Target, a nucleoside hydrolase from Paenibacillus: MPESKKIRLIINTDAKNEADDQYAIVHALLTPRFNLKGIIAAHFGERRTTASMQESYDEIINLLDLMNMNDEVPVFKGTERSIPNENTPTMSEGAELIIREAMLDDRQPLYVIFLGAITDLASAYLACPEIAGRFTAVWIGGGPWPNGDFEFNLSNDIAAANVVFRSNIPLWVISRTYFYLVSSITKLVSRMY

Starting design, a 63-residue minibinder: MSKLGKVVHNFRKALEWATKEEQLEYLEKQRKELRESTDDPEEKRKYDLIIGLLRMHVLVTHQ

Folding the sequences together gives this model.
Amino acid sequence: MPESKKIRLIINTDAKNEADDQYAIVHALLTPRFNLKGIIAAHFGERRTTASMQESYDEIINLLDLMNMNDEVPVFKGTERSIPNENTPTMSEGAELIIREAMLDDRQPLYVIFLGAITDLASAYLACPEIAGRFTAVWIGGGPWPNGDFEFNLSNDIAAANVVFRSNIPLWVISRTYFYLVSSITKLVSRMY
Amino acid sequence: MSKLGKVVHNFRKALEWATKEEQLEYLEKQRKELRESTDDPEEKRKYDLIIGLLRMHVLVTHQ
Repeated sequence: MPESKKIRLIINTDAKNEADDQYAIVHALLTPRFNLKGIIAAHFGERRTTASMQESYDEIINLLDLMNMNDEVPVFKGTERSIPNENTPTMSEGAELIIREAMLDDRQPLYVIFLGAITDLASAYLACPEIAGRFTAVWIGGGPWPNGDFEFNLSNDIAAANVVFRSNIPLWVISRTYFYLVSSITKLVSRMY
Repeated sequence: MSKLGKVVHNFRKALEWATKEEQLEYLEKQRKELRESTDDPEEKRKYDLIIGLLRMHVLVTHQ
């Protein structure tokens, strides 16, 4: 795959317990068109644990260990919990990666995929609004709104969701059911070209 | 490199030049061999998980 045909990809995931999060990582790793710049461990609220971001991080590392692929992609920590309000970012390694890649003068288009709470994107945008329009955000949730897994991901940081929805960031919201049946990240990106 | 790591490594090579059918046949053969290599249910579960993810990649990529 020629470098000029590749896209930059970032995956932000709460990869704790669901096979579709793990599949998104594996698919991205094995797809020649993707220049996977990093995987960001996302929090999934505090209801089950006070360390949800760290648990996501550990699951991502474990998956890469099983595949013997730890050296192929950097893994970044996202924010440990929801932002305090719609005006205050909580910076993380993940938010910094999003800003850094979005602000690069790079011909490869950037896509950032979210499989959990949208916290790191909201913080990146609040800290650096200039990133809007420099990438496409794809938010993959569960079943049809309002009754699917998208409602769970929304509920983990409502303030962050409001920030992102009010921004000029191009945002595609895709149900997890649709993702399983018809498309992968590859099919979605292929439609955009 | 672990047994599973070797399977993933060889599968990645097969993605470059093997047919869809050859890739799926490889994965099923490896799934059986990996499961037979251990009596530990936890290891069997890990093998089934990773092979399942690789198989899904093949099926999605060829559509």

The site is a largely helical face of the target, with Gln22, Tyr23, Val26, His27 and Leu30 along one stretch and Leu66, Met67, Asn68 and Glu72 along another. The binder meets it mainly with helices 1 and 3. All structures and effects on binding here are computed, not measured. Each mutant is made from the running best, initially the starting design, and compared with it. Mutations always refer to binder residues.

The first mutant changes Met56 to Phe and His57 to Met, both in helix 3, and is predicted to be very harmful. Phe56 lies against target Tyr23, as methionine did. Met57 still touches target His27 and Leu30, but its side chain cannot donate a hydrogen bond, and the bond to His27 is gone. That is a plausible cause, though the two mutations are not separated.

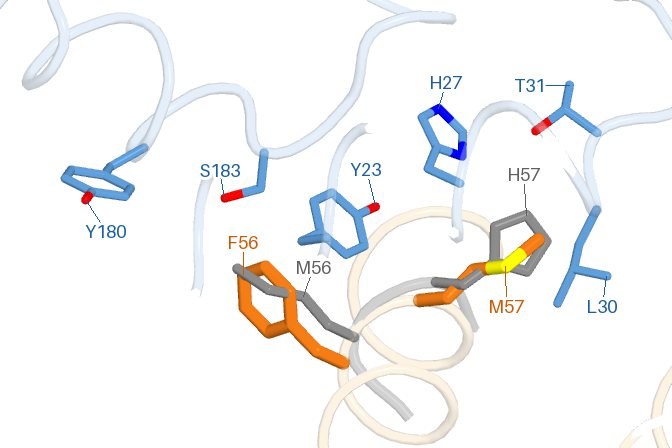
His57 to Met and Met56 to Phe near target Tyr23, His27 and Leu30, with old side chains gray, new ones orange and target residues blue. Dashes in these pictures mark polar contacts in a single prediction; some don't hold up in repeat predictions, and the text doesn't count them.

With Val8 to Ile in helix 1 and His57 to Arg, the modelled interface deteriorates sharply. The binder can no longer be placed reliably, so the new contacts are unknown. Val8 rested on target Met67. Arginine can donate hydrogen bonds, but it is much longer than histidine and may be unable to offer one where target His27 needs it.

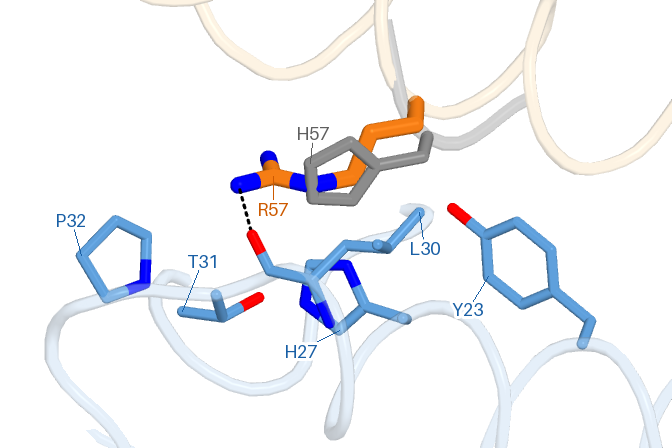
His57 to Arg beside target His27, Leu30 and Thr31.

Combining Ser2 to Pro, Val8 to Ile and Leu53 to Met is expected to reduce affinity. Position 2, in the N-terminal loop, has no steady contact before or after. Ile8 keeps target Met67, and Met53 keeps target Gln22, Tyr23 and Val26, while binder Leu49 slips off Gln22. So little changes that the contacts offer no clear explanation.

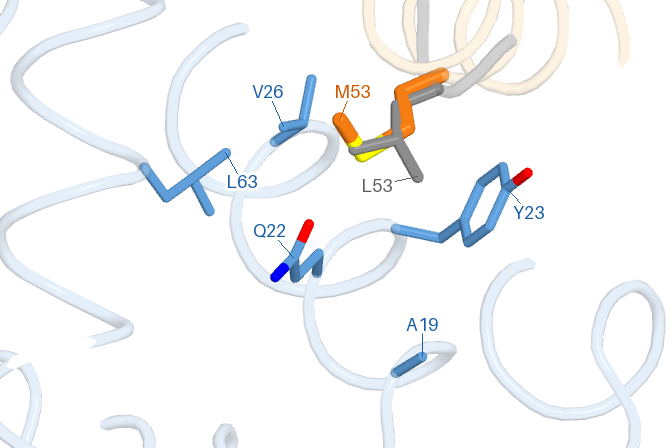
Leu53 to Met among target Gln22, Tyr23 and Val26.

Ile50 to Phe together with His57 to Phe is predicted to be very harmful, and the binding mode becomes uncertain. Ile50, in helix 3, sat against target Leu66 and Met67, where a ring may be too bulky. Phe57 is aromatic like histidine but has no ring nitrogens to hydrogen-bond with target His27.

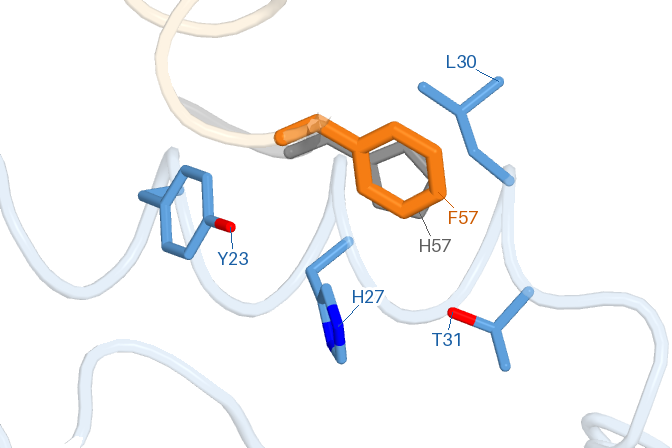
His57 to Phe near target Tyr23, His27 and Leu30.

The mutant carrying Ile50 to Asp and Gln63 to Tyr is expected to reduce affinity greatly and has no dependable placement on the target. Gln63, the binder's last residue, only grazed target Lys187. The likelier problem is Asp50, since holding a carboxylate against the target's nonpolar Leu66 and Met67 would strip it of water with little compensation.

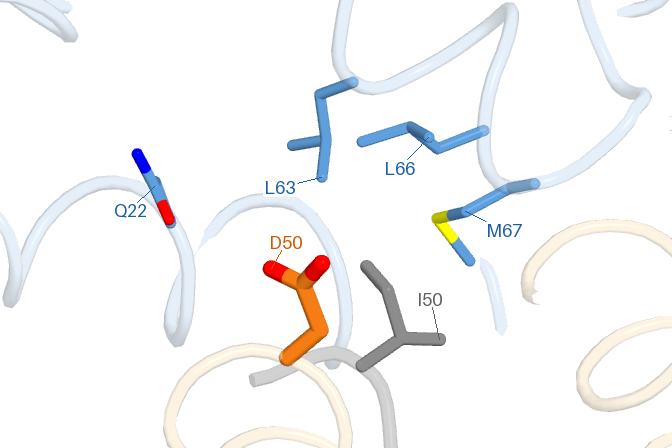
Ile50 to Asp facing target Leu63, Leu66 and Met67.

After Ser2 to Ala and Leu15 to Asp, the modelled interface deteriorates markedly. Position 2 still holds no lasting contact, and position 15 in helix 1 brushes target Leu30 with either side chain. The contacts do not account for so large an effect. Aspartate could be unwelcome beside that leucine, or could destabilize the binder's helix.

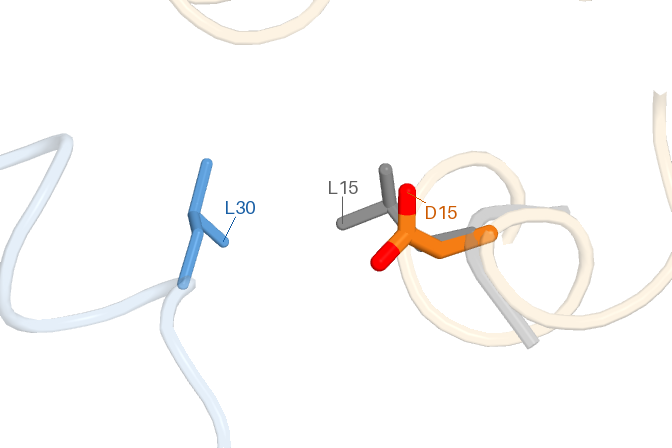
Leu15 to Asp next to target Leu30.

Changing Leu54 to Trp and Met56 to Ile in helix 3 is predicted to be strongly harmful. Leu54 lightly touched target Val26, Leu30 and Met67. Trp54 presses more firmly on Leu30 and Met67, and Ile56 stays on target Tyr23. However, binder Arg12 loses target Leu30 and binder Leu49 loses target Gln22. The large indole may make its own contacts by displacing those around it.

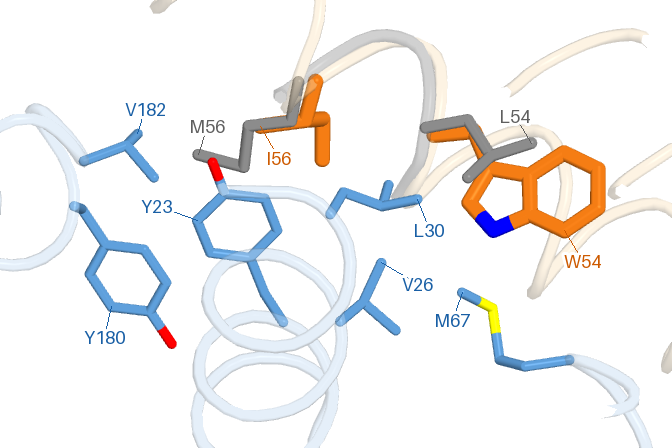
Leu54 to Trp and Met56 to Ile with target Tyr23, Val26, Leu30 and Met67.

Arg12 to Leu paired with Leu53 to Ile is expected to reduce affinity severely, and no trustworthy complex emerges. Arg12, in helix 1, both leaned on target Leu30 and formed a salt bridge with target Glu72; leucine could supply only the nonpolar part. Ile53 branches closer to the backbone than leucine and may fit differently against target Gln22, Tyr23 and Val26.

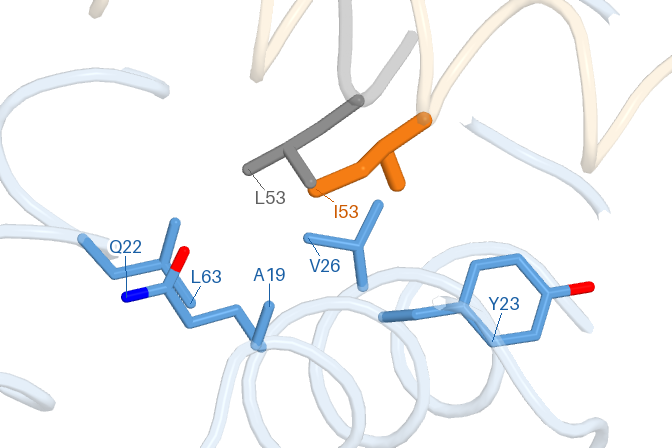
Leu53 to Ile beside target Gln22, Tyr23 and Val26.

The combination of Leu49 to Phe, Val60 to Tyr and Gln63 to Phe is predicted to be harmless, with no real gain either. Phe49 keeps target Gln22 and adds Ala19. Position 60, late in helix 3, remains only loosely in touch with the target, while Phe63 settles against target Ser183 and Lys187. Extra contact at these margins does not appear to be enough, and the starting design remains the running best.

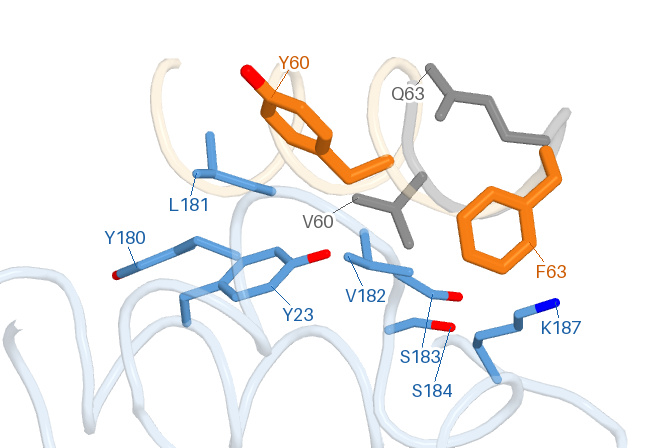
Val60 to Tyr and Gln63 to Phe near target Tyr23, Ser183, Ser184 and Lys187.

When Arg12 to His, Leu54 to Thr and Met56 to Arg are made together, the modelled interface deteriorates so much that the binder's position is in doubt. Histidine is shorter than arginine and mostly neutral, so it probably cannot keep the salt bridge to target Glu72. Thr54 offers less nonpolar surface near target Val26, Leu30 and Met67, and Arg56 brings a charge to the position facing target Tyr23. Any of these could contribute.

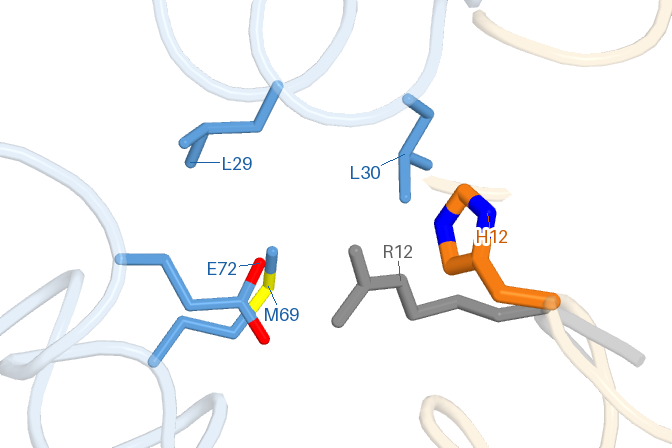
Arg12 to His, laid onto the earlier design's pose, with target Leu30, Met69 and Glu72.

A mutant with Leu4 to Asn, Arg12 to His and Met56 to Ser is predicted to be very harmful, again without a well-defined complex. Besides giving up the arginine, it puts small polar side chains where Leu4, in helix 1, covered target Leu66 and Met56 covered target Tyr23. Weakening several separate parts of the interface at once may explain the result.

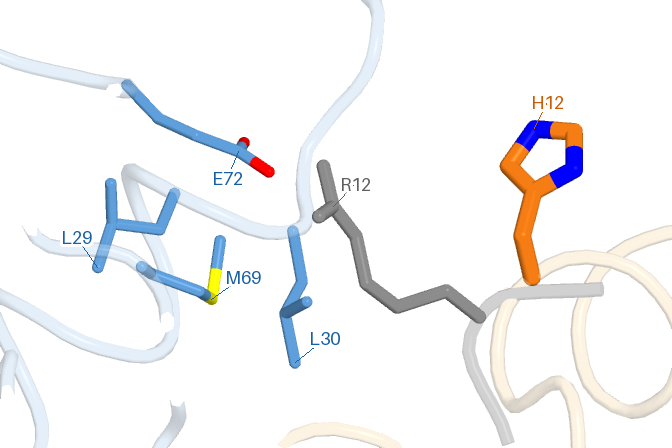
Arg12 to His near target Leu30 and Glu72, superposed on the earlier design's pose.

Leu53 to Phe with Met56 to Gln is expected to enhance affinity. Phe53 meets the same target residues as leucine, Gln22, Tyr23 and Val26, and Gln56 remains against Tyr23, although binder Leu49 leaves Gln22. A broad, flat ring may cover this patch more closely, and glutamine keeps roughly methionine's length while ending in a neutral polar group. Neither mutation is tested alone, so the credit belongs to the pair. This mutant becomes the running best.

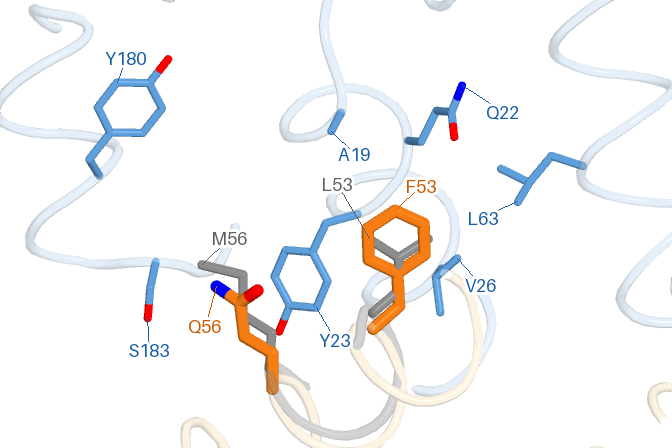
Leu53 to Phe and Met56 to Gln with target Ala19, Gln22, Tyr23 and Val26.

On this background, Leu4 to Tyr, Gln56 to Lys and His57 to Tyr make the modelled interface deteriorate steeply. Tyr4 keeps target Leu66 and Lys56 keeps target Tyr23. Tyr57 touches target His27 and Leu30, but hydrogen-bonds to the Leu30 backbone instead of to His27. Elsewhere, binder Phe53 gains target Leu63 and binder Val60 loses target Ser184. The new hydrogen bond may be a poor substitute for the old, though the charge on Lys56 or the bulk of Tyr4 could also matter.

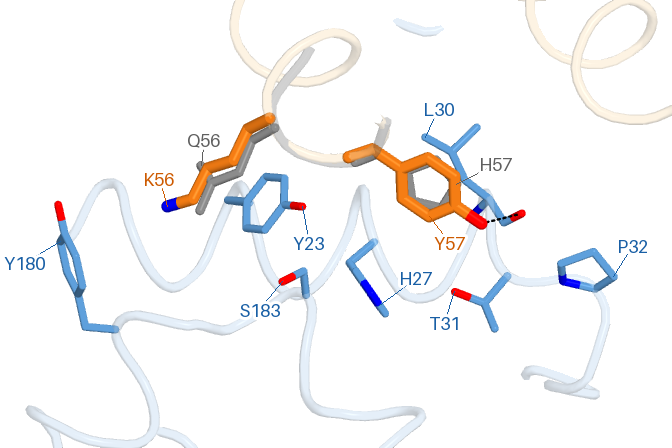
His57 to Tyr and Gln56 to Lys near target Tyr23, His27 and Leu30.

Introducing Arg12 to Phe and Val60 to Tyr is predicted to be very harmful and leaves the binding mode unresolved. In the running best, Val60 rests on target Ser183 and Ser184. Tyr60 was tolerated earlier, albeit with different neighbours, so suspicion falls more on Phe12, which cannot form a salt bridge with target Glu72.

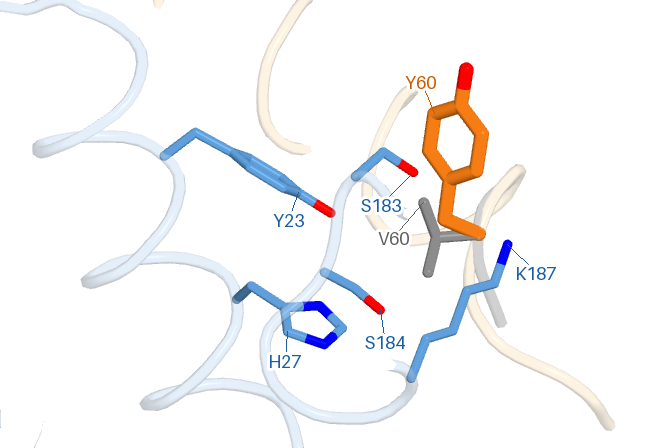
Val60 to Tyr, overlaid on the earlier design's pose, near target Ser183, Ser184 and Lys187.

Gly5 to Ser, Ile50 to Thr and Phe53 to Arg are together expected to reduce affinity greatly, and the binder finds no reliable position. Gly5, in helix 1, skimmed target Leu66, Met67 and Asn68, where there may be little room for a side chain. Thr50 makes the partner of target Met67 more polar, and Arg53 replaces the ring over target Tyr23 and Val26 with a flexible, charged chain. Both probably suit these nonpolar surfaces poorly.

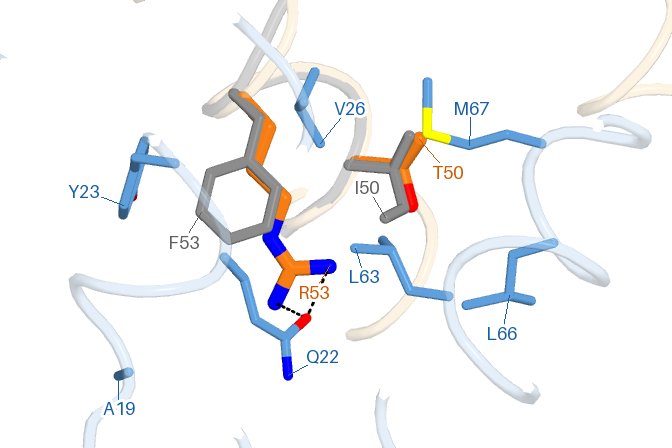
Phe53 to Arg and Ile50 to Thr with target Tyr23, Val26, Leu66 and Met67.

With His9 to Tyr and Ala14 to Met in helix 1, plus Glu28 to Ala in helix 2, the modelled interface improves. None of these positions touches the target steadily before or after, so direct contacts do not explain the gain. The mutations may stabilize the binder or adjust how its helices sit, but their individual roles are unknown. All three are carried into the new running best.

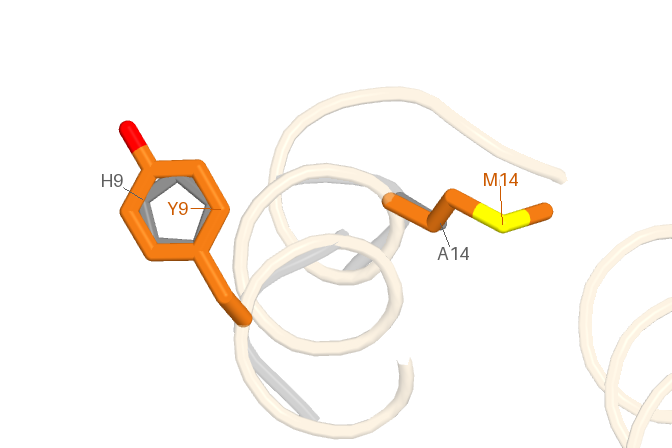
His9 to Tyr and Ala14 to Met, with no target residue close enough to be drawn.

Making Lys46 to Phe, His57 to Trp and Val60 to Met in helix 3 is predicted to be highly harmful, with the complex too uncertain to assign contacts. In the running best, Lys46 only grazes target Leu66, and Val60 lightly touches target Tyr23, His27, Phe179 and Ser183. His57 holds the hydrogen bond to His27. Tryptophan has a ring NH too, but its larger frame may put that donor in the wrong place.

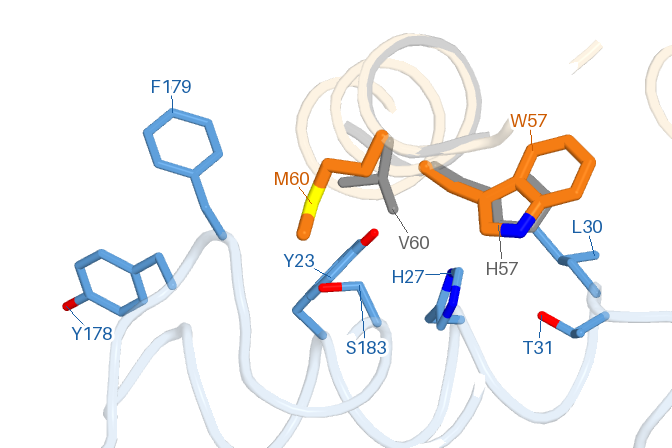
His57 to Trp and Val60 to Met, laid onto the earlier design's pose, near target His27, Leu30 and Phe179.

The overall best design carries His9 to Tyr, Ala14 to Met, Glu28 to Ala, Leu53 to Phe and Met56 to Gln. It is expected to bind better than the starting design, and its interface is modelled with confidence.

Final sequence: MSKLGKVVYNFRKMLEWATKEEQLEYLAKQRKELRESTDDPEEKRKYDLIIGFLRQHVLVTHQ

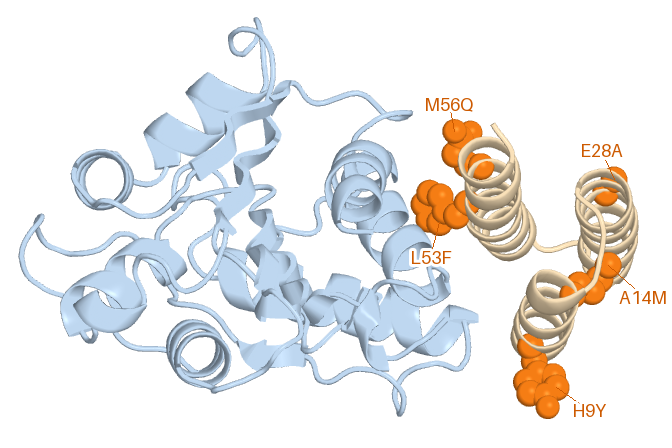
The whole final complex, with the target pale blue, the binder pale orange and the side chains that differ from the start as orange spheres.

Against this target, the predictions favor a mostly nonpolar interface held by well-placed polar contacts. Binder His57 hydrogen-bonds to target His27 and rests on Leu30, while binder Arg12 forms a salt bridge with target Glu72 and lies along Leu30 and Met69. Every mutant that replaces either is predicted to be far worse, though each carries other mutations as well.

In helix 3, the predictions favor aromatic Phe53, which in the final complex covers target Ala19, Gln22, Tyr23 and Val26, together with neutral Gln56 against target Tyr23 and Phe179. Aliphatic side chains carry most of the rest: binder Leu4 on target Leu66, Val8 on Met67, Ile50 on both, and Leu15 on Leu30.

The changes to avoid, judging from the combinations tried, are charges at binder positions 15, 50, 53 and 56, small polar residues in place of these aliphatic ones, and large rings at 50 and 54. Aromatic residues at 49, 60 and 63 bring no predicted gain together, whereas positions away from the target are worth exploring, since changes there can improve the modelled interface without touching it.